The target, a DUF5655 domain-containing protein from Marinifilaceae: MPWTCPNCKRILPGPNQYHSCYITDKETHIKKMGDHVIDTFTLLEEYVNTFENIEILYLKTCIQFKIGANFLSVYPKKDRLVLEYQLHQEEDVFPVIFCKRISKNRVLHRLVIAEPDDFDEQIKDWIKAAYWTVRKK

The starting binder, a nanobody: EVQLQESGGGLVQAGGSLRLSCAASGRTFDVFGMGWFRQAPGKEREFVAEIYLKRGLTYYADSVKGRFTISRDNAKNTVYLQMNSLKPEDTAVYYCAAPDSFSLEYSYWGQGTQVTVSS

Modelled complex:
């Protein structure tokens, strides 16, 4: 049964699953990224900051974007970003690398982007859909 | 659950090659990636290579780029690490690892296989 960590809000297979909840800052994540990855994250951050009531939480291994609940996690690496988000239905098309239904109404997705041109309208549409999937109204 | 089993370790002379295998079993349809890590005596475990299984995307630590190649056989649920131009500093226990389906942190680990590179 999937379990959501009450501290970091990541979805894990159970409450004793190894993971890090250590809180850090944006600068620590930027230091891990190569220049093209920083540029890509900047475009993503600018887009997400146009949404209402966004909160950002910097964990040791990822950056979470929240509207109350987490709607987008970004895992920065030296040479890429891994994006993780939930939608109501599966959208398993390129560049998605993973889909898993986690409840009746939620499907977890993961995709990889590495440079600014990868951050296109399709990915923006998915992030916006994830925001509305999580937003209560 | 996912179980991981490494094989292919051994003793090899500097400049030589080895190929490690990691077979995954259990709930493998949820495994989106697999990686190799290594740990030398008295040192922390370090990242070596990673592959995302669906798209075949690969990533390497700088210390092994150009010498090591990670690859996959999805039909066999197996990942390989081809290690060429081996150096004494590559001596370590090599571990296969996989993240669980709900996080990108490595949660499943094999038992490890010893690689020893003699000069």
């Amino acid at each position: 049964m999937p379990w959501t960590c009450p501290n970091c809000k990541r979805i894990l297979p159970g409450p004793n699953q190894y993971h890090s909840c250590y809180i850090t800052d944006k600068e620590t994540h930027i230091k891990k990224m190569g220049d093209h990855v920083i540029d890509t994250f900047t475009l993503l951050e600018e887009y997400v900051n146009t949404f209402e009531n966004i909160e950002i939480l910097y964990l040791k291994t990822c950056i979470q974007f929240k509207i109350g609940a987490n709607f987008l996690s970004v895992y920065p690496k030296k040479d890429r970003l891994v994006l993780e988000y939930q939608l109501h239905q599966e959208e398993d098309v390129f560049p998605v690398i993973f889909c898993k239904r986690i409840s009746k109404n939620r499907v977890l997705h993961r995709l990889v982007i590495a440079e600014p041109d990868d951050f296109d309208e399709q990915i923006k549409d998915w992030i916006k859909a994830a925001y509305w999937t999580v937003r209560k109204k | 659950e996912v179980q991981l089993q490494e094989s292919g370790g051994g003793l090899v002379q500097a400049g030589g090659s080895l190929r490690l295998s990691c077979a995954a079993s259990g709930r493998t349809f949820d495994v989106f990636g697999m990686g190799w890590f290594r740990q030398a005596p008295g040192k922390e475990r370090e990242f070596v290579a990673e592959i995302y299984l669906k798209r075949g995307l690969t990533y390497y630590a700088d210390s092994v780029k150009g010498r090591f190649t990670i690859s996959r056989d999805n039909a066999k649920n197996t990942v390989y690490l081809q290690m060429n131009s081996l150096k004494p500093e590559d001596t370590a226990v090599y571990y296969c690892a996989a993240p669980d389906s709900f996080s990108l942190e490595y949660s499943y680990w094999g038992q490890g296989t010893q690689v020893t590179v003699s000069s």

The site centred on target strands where hydrophobic I97, F98 and V112 lay among basic K100 and R110, with R80 and D92 in nearby loops. The nanobody's CDR1 loop met target F98 and K100, CDR2 covered R80, I97 and V112, and CDR3 reached Y75, R110 and the stretch around P13. Numbering runs sequentially along each chain and follows no antibody scheme. All structures and outcomes here were computed predictions, not measurements.

The first candidate carried D100I, S101W and L104E in CDR3, where the old residues touched target P13, F98, and the Y75, V82 and R110 patch, respectively. It ranked lower than the parent sequence, meaning the best design so far. Binder W101 spread onto target K100, I102 and L108, but I100 made only glancing contact. Binder E104 paired with target R10 while E105 lost that salt bridge, so the edit may have given up packing merely to move a charge pair.

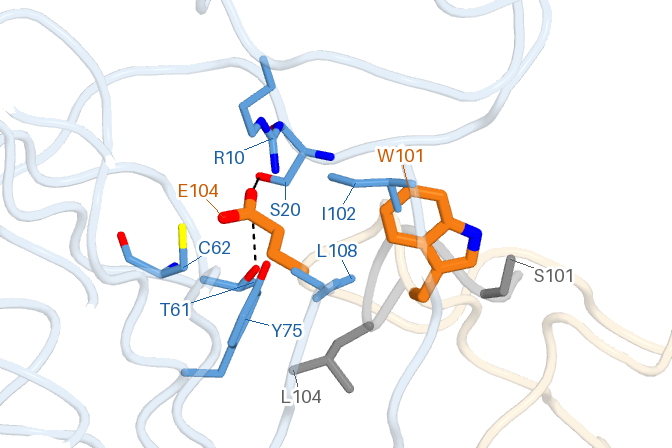
L104E and S101W near target R10, Y75 and I102, with old side chains gray, new ones orange and target residues blue. Each close-up shows one of several predicted models, with close polar atoms joined by dashes; the text goes by what most predictions agree on, which may be fewer bonds.

Next came Y52H and E105L. Binder Y52 had hydrogen-bonded to target R80 and rested on I97 and V112, while binder E105 had paired with target R10. The predicted effect was strongly negative. No reliable pose emerged, so the loss of those polar partnerships was only a possible cause.

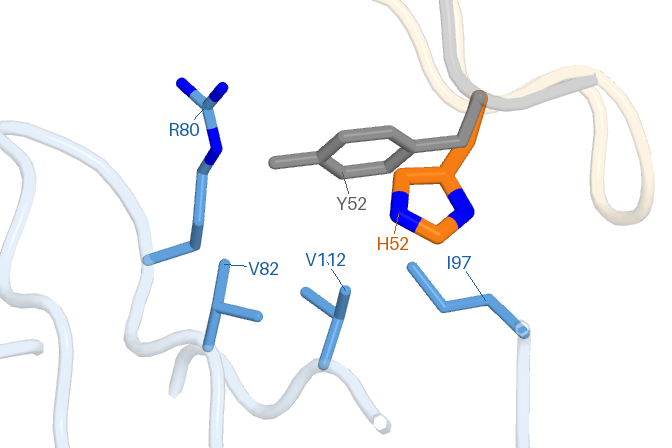
Y52H, overlaid on the parent pose, with target R80, I97 and V112.

D30W, F32I and Y59P replaced a salt bridge to target K100, a ring against F98 and R110, and a ring against D79 and R80. This candidate was predicted to bind far more weakly and could not be placed with confidence. Proline can disrupt a strand's backbone, but any of the edits might have been responsible.

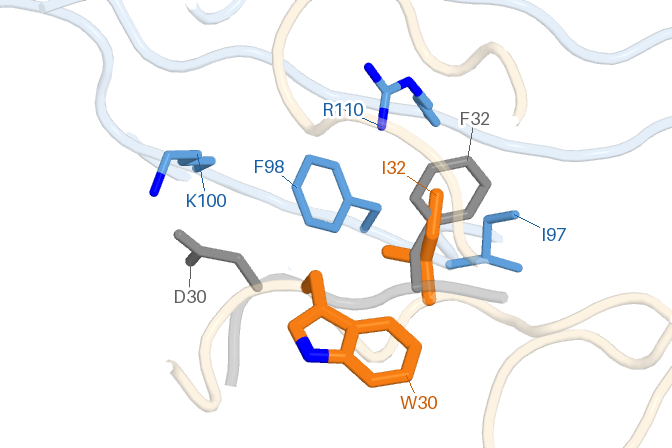
F32I and D30W, overlaid on the parent pose, with target F98, K100 and R110.

Another candidate combined K54I, R55W, E105D and Y106V. Binder K54 and E105 had formed salt bridges with target D92 and R10, binder R55 had lain on target F94 and I97, and binder Y106 had no steady partner. It ranked far lower. Its placement was uncertain, though removing the charge opposite target D92 plausibly contributed.

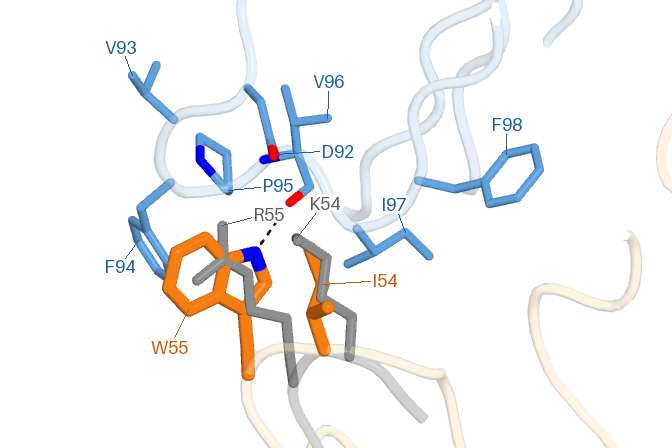
R55W and K54I beside target D92, F94 and I97.

R27G, D30W, R55K and L104Y spanned all three loops. Binder R27 had sat near the like charge of target K100, with which binder D30 paired; the other old residues touched the target's F94 loop and Y75 patch. Predicted binding was much worse. There was no dependable pose, and any relief of repulsion was apparently outweighed.

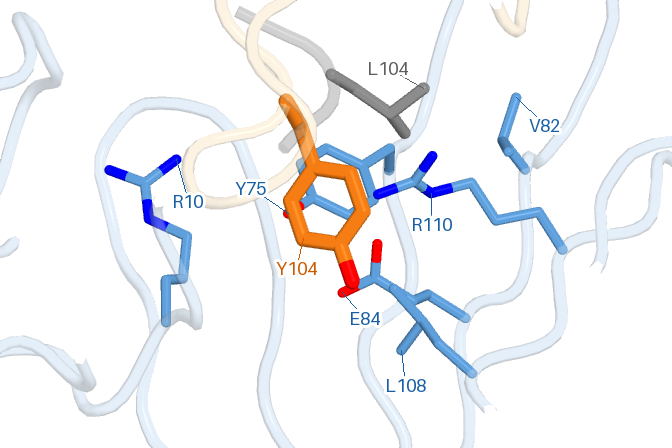
L104Y, overlaid on the parent pose, with target Y75, V82 and R110.

With Y52N, R55Y and L104R, the binder exchanged two residues that touched target I97 and a leucine that touched target R110. The ranking fell sharply, and the binding geometry was left unresolved. Asparagine offers less packing surface than tyrosine, and arginine might have repelled target R110, but neither effect was isolated.

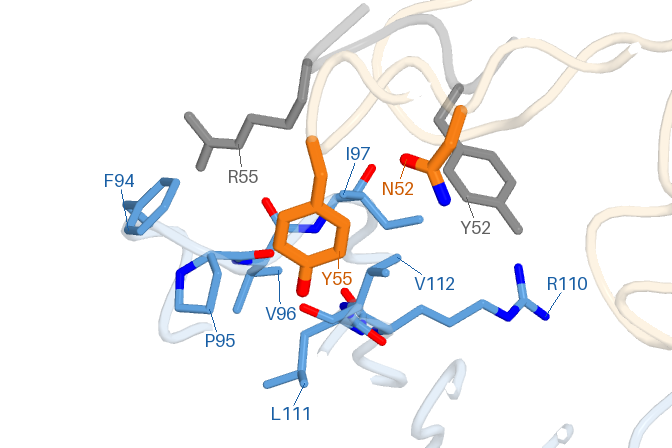
R55Y and Y52N, overlaid on the parent pose, with target F94, I97 and V112.

R55G and L104D altered the arginine on target F94 and I97 and the leucine on target Y75, V82 and R110. The predicted effect was negative. Binder G55 held no steady contact, while D104 stayed on target Y75 and formed a salt bridge with K77. That charge pair seemingly did not repay the packing lost across both positions.

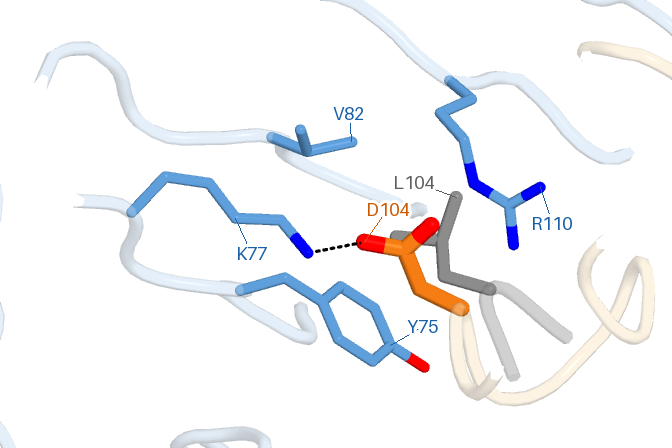
L104D among target Y75, K77, V82 and R110.

F32D and K54I changed the ring on target F98 and the lysine paired with target D92. This candidate ranked much lower and had no trustworthy pose. One reading is that it mismatched both spots, offering a charge to an aromatic surface and a hydrocarbon to an acid.

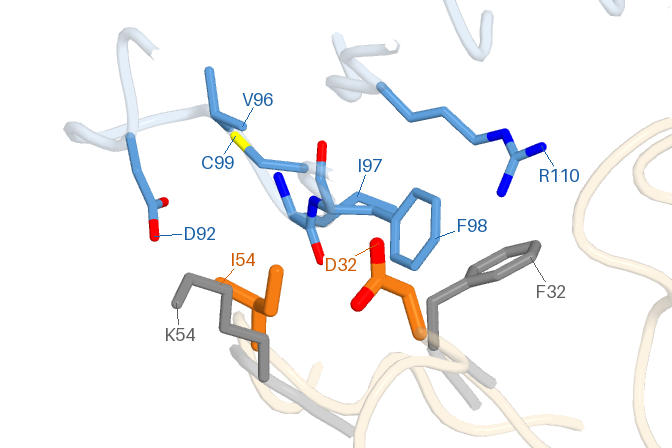
F32D and K54I, overlaid on the parent pose, with target D92, F98 and R110.

Y52H was then paired with L104I, editing the tyrosine on target R80, I97 and V112 and the leucine on the Y75 patch. The pair was predicted to bind far worse, again without a settled placement. Both candidates containing Y52H had now fallen heavily, which cast suspicion on the smaller, more polar ring.

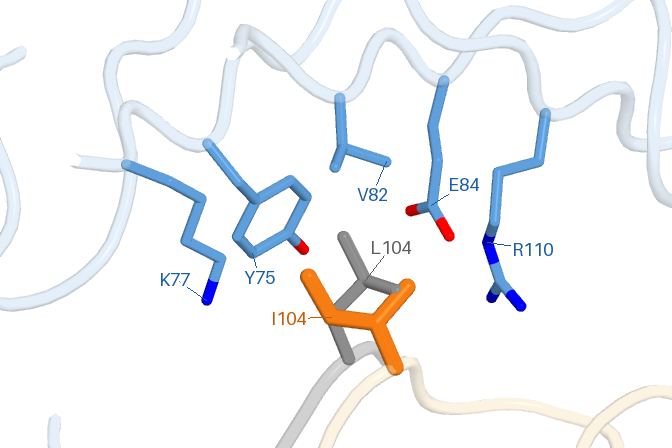
L104I among target Y75, V82, E84 and R110.

R55K, Y59D and D100T replaced residues touching target F94 and I97, D79 and R80, and P13, respectively. A large drop in rank followed, with the complex too uncertain to read. Binder D59 might have been repelled by target D79, although no contacts were available to check this.

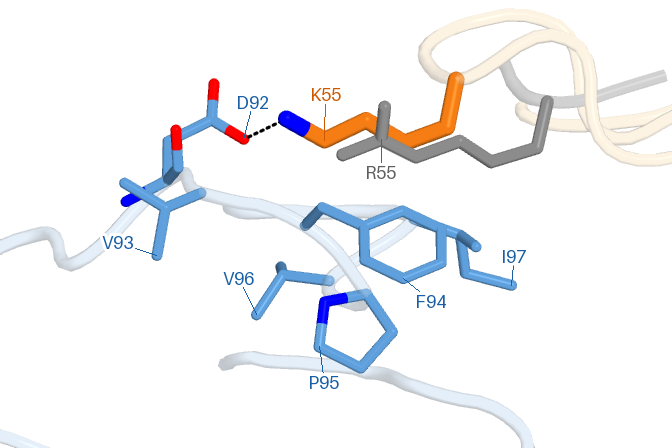
R55K beside target F94, V96 and I97.

F32S, E50Q and F102V changed the ring on target F98, a salt bridge to target R80, and a ring nestled among target P2, I11, L12, P13 and K100. Binding was predicted to be much weaker. No convincing arrangement was found, perhaps because two aromatic surfaces and a charge disappeared together.

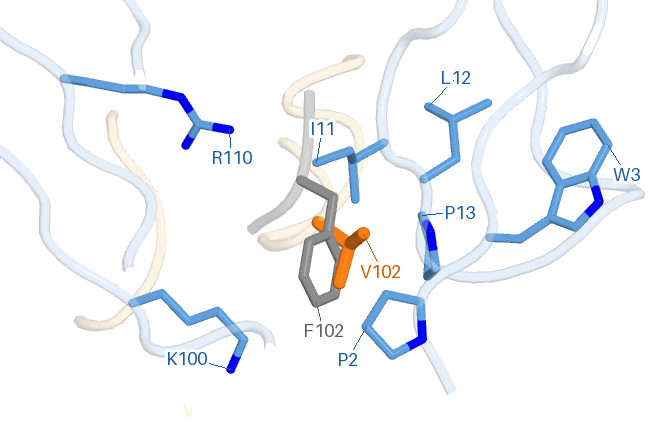
F102V, overlaid on the parent pose, with target P2, I11, P13 and K100.

The next candidate carried R55Y, S101Q and F102W, whose old residues touched target F94 and I97, F98 and R110, and the pocket around P13. It was predicted to bind more tightly and became the parent sequence. Binder Y55 lay on target F94 and P95 and hydrogen-bonded to the F94 backbone. Binder Q101 added a hydrogen bond to target K100, while W102 kept the pocket, reached target I102 and made a backbone hydrogen bond to R110. Fuller packing and added hydrogen bonds probably helped, though no edit could be credited alone. R55Y had also appeared in a heavy loss, showing how much an edit's companions can matter.

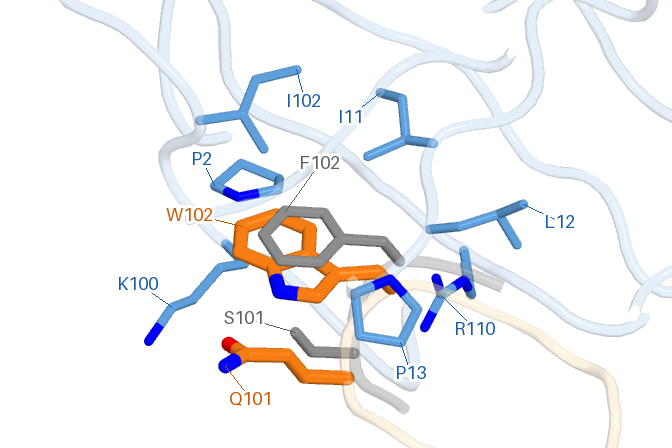
F102W and S101Q with target P13, K100, I102 and R110.

Onto that sequence went F29S, V31I, D100Y and L104I. Binder F29 and V31 had no steady contacts, D100 touched target P13, and L104 occupied the target's Y75 patch. The candidate ranked higher, and all four edits were carried forward. Binder Y100 touched target P13 and Q17, I104 stayed on target Y75 and R110, I31 grazed target F98, and S29 remained uninvolved. The added ring may have helped, even as binder Y55 lost its hydrogen bond. L104I was tolerated here, pointing further toward Y52H in their earlier pairing.

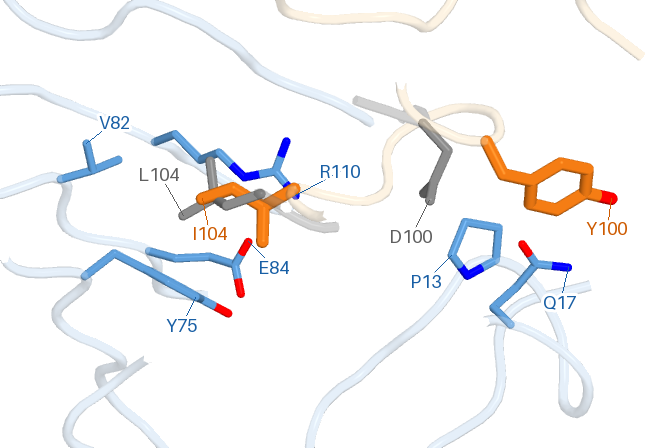
L104I and D100Y with target P13, Q17, Y75 and R110.

Y52F, Y59W and S103V followed. Binder Y52 still hydrogen-bonded to target R80, Y59 leaned on that same arginine, and S103 touched target P13. This candidate ranked far below the parent sequence. Binder F52 kept its packing but lost the hydrogen bond, W59 spread onto target D79, V112 and A114, and V103 added target Q17. Elsewhere, binder W102 lost contact with target I11. The missing hydroxyl or the extra bulk could have hurt, but the contacts did not explain so large a fall.

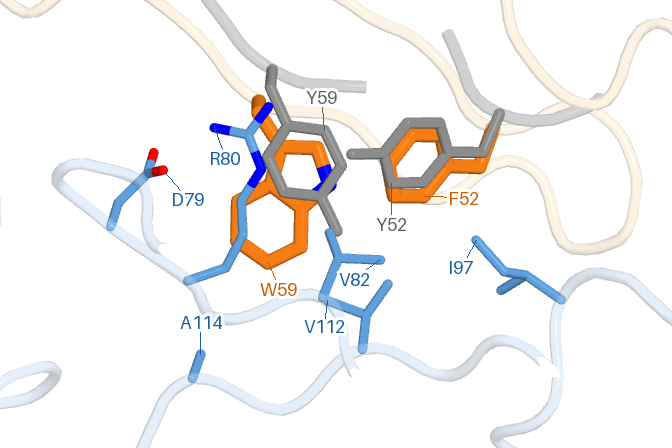
Y52F and Y59W with target R80, I97, V112 and A114.

F32V and L57S shrank a ring on target F98 and a leucine that only brushed target I97. The predicted effect was positive, and both edits were kept. Binder V32 still touched target F98, S57 grazed target F94, and the pose shifted. Framework F47 now lay against target D79 and R80, and binder E50 added packing on R80. Smaller side chains may have allowed this reseating. The salt bridge from binder D30 to target K100 and the hydrogen bond from binder Y52 to target R80 both vanished, suggesting that neither was indispensable.

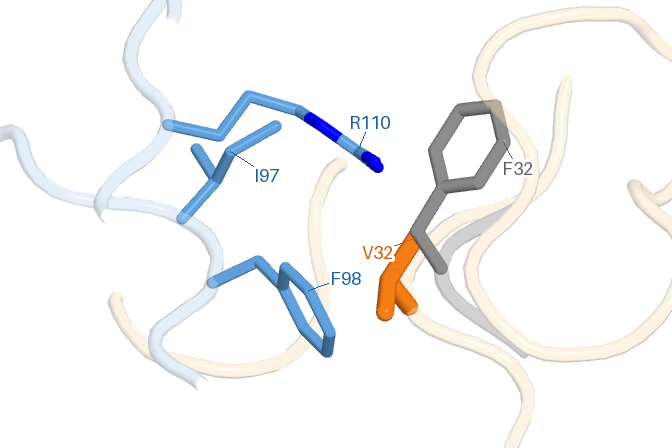
F32V beside target I97, F98 and R110.

That candidate was the best overall, ranking far above the start with a confidently predicted interface. It carried F29S, V31I, F32V, R55Y, L57S, D100Y, S101Q, F102W and L104I.

Its sequence: EVQLQESGGGLVQAGGSLRLSCAASGRTSDIVGMGWFRQAPGKEREFVAEIYLKYGSTYYADSVKGRFTISRDNAKNTVYLQMNSLKPEDTAVYYCAAPYQWSIEYSYWGQGTQVTVSS

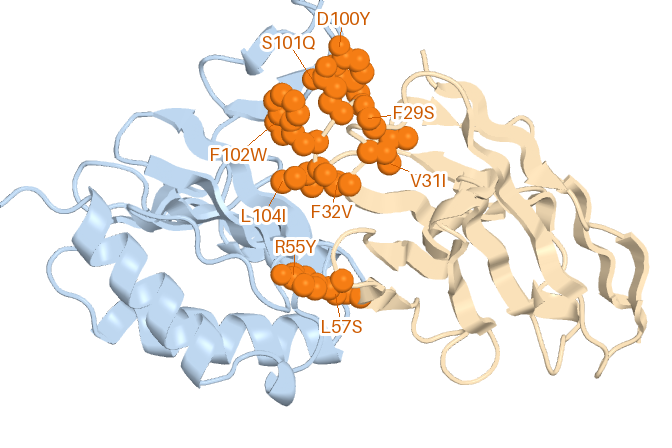
The whole final complex, with the target pale blue, the binder pale orange and side chains that differ from the start as orange spheres.

Against this target, the predictions favored aromatic and hydrophobic packing bordered by complementary charges. The rings were binder Y52 on target I97 and V112, Y55 on the target's F94 loop, Y59 on target V112 and A114, and W102 on target F98 and K100. Branched hydrophobic side chains suited binder position 32, against target F98, and position 104, against target Y75 and V82. Around these, binder E50, K54, K65 and E105 formed salt bridges with target R80, D92, E115 and K77, respectively.

The predictions disfavored candidates that replaced binder Y52 or Y59, altered E50, K54 or E105, put a charge at 104 or a polar residue at 32, or shrank the ring at 102. Because every candidate combined edits, these preferences are inferences from combinations. They favor keeping the tyrosines and charge pairs and adjusting the fit around them, since added contacts alone did not ensure better predicted binding.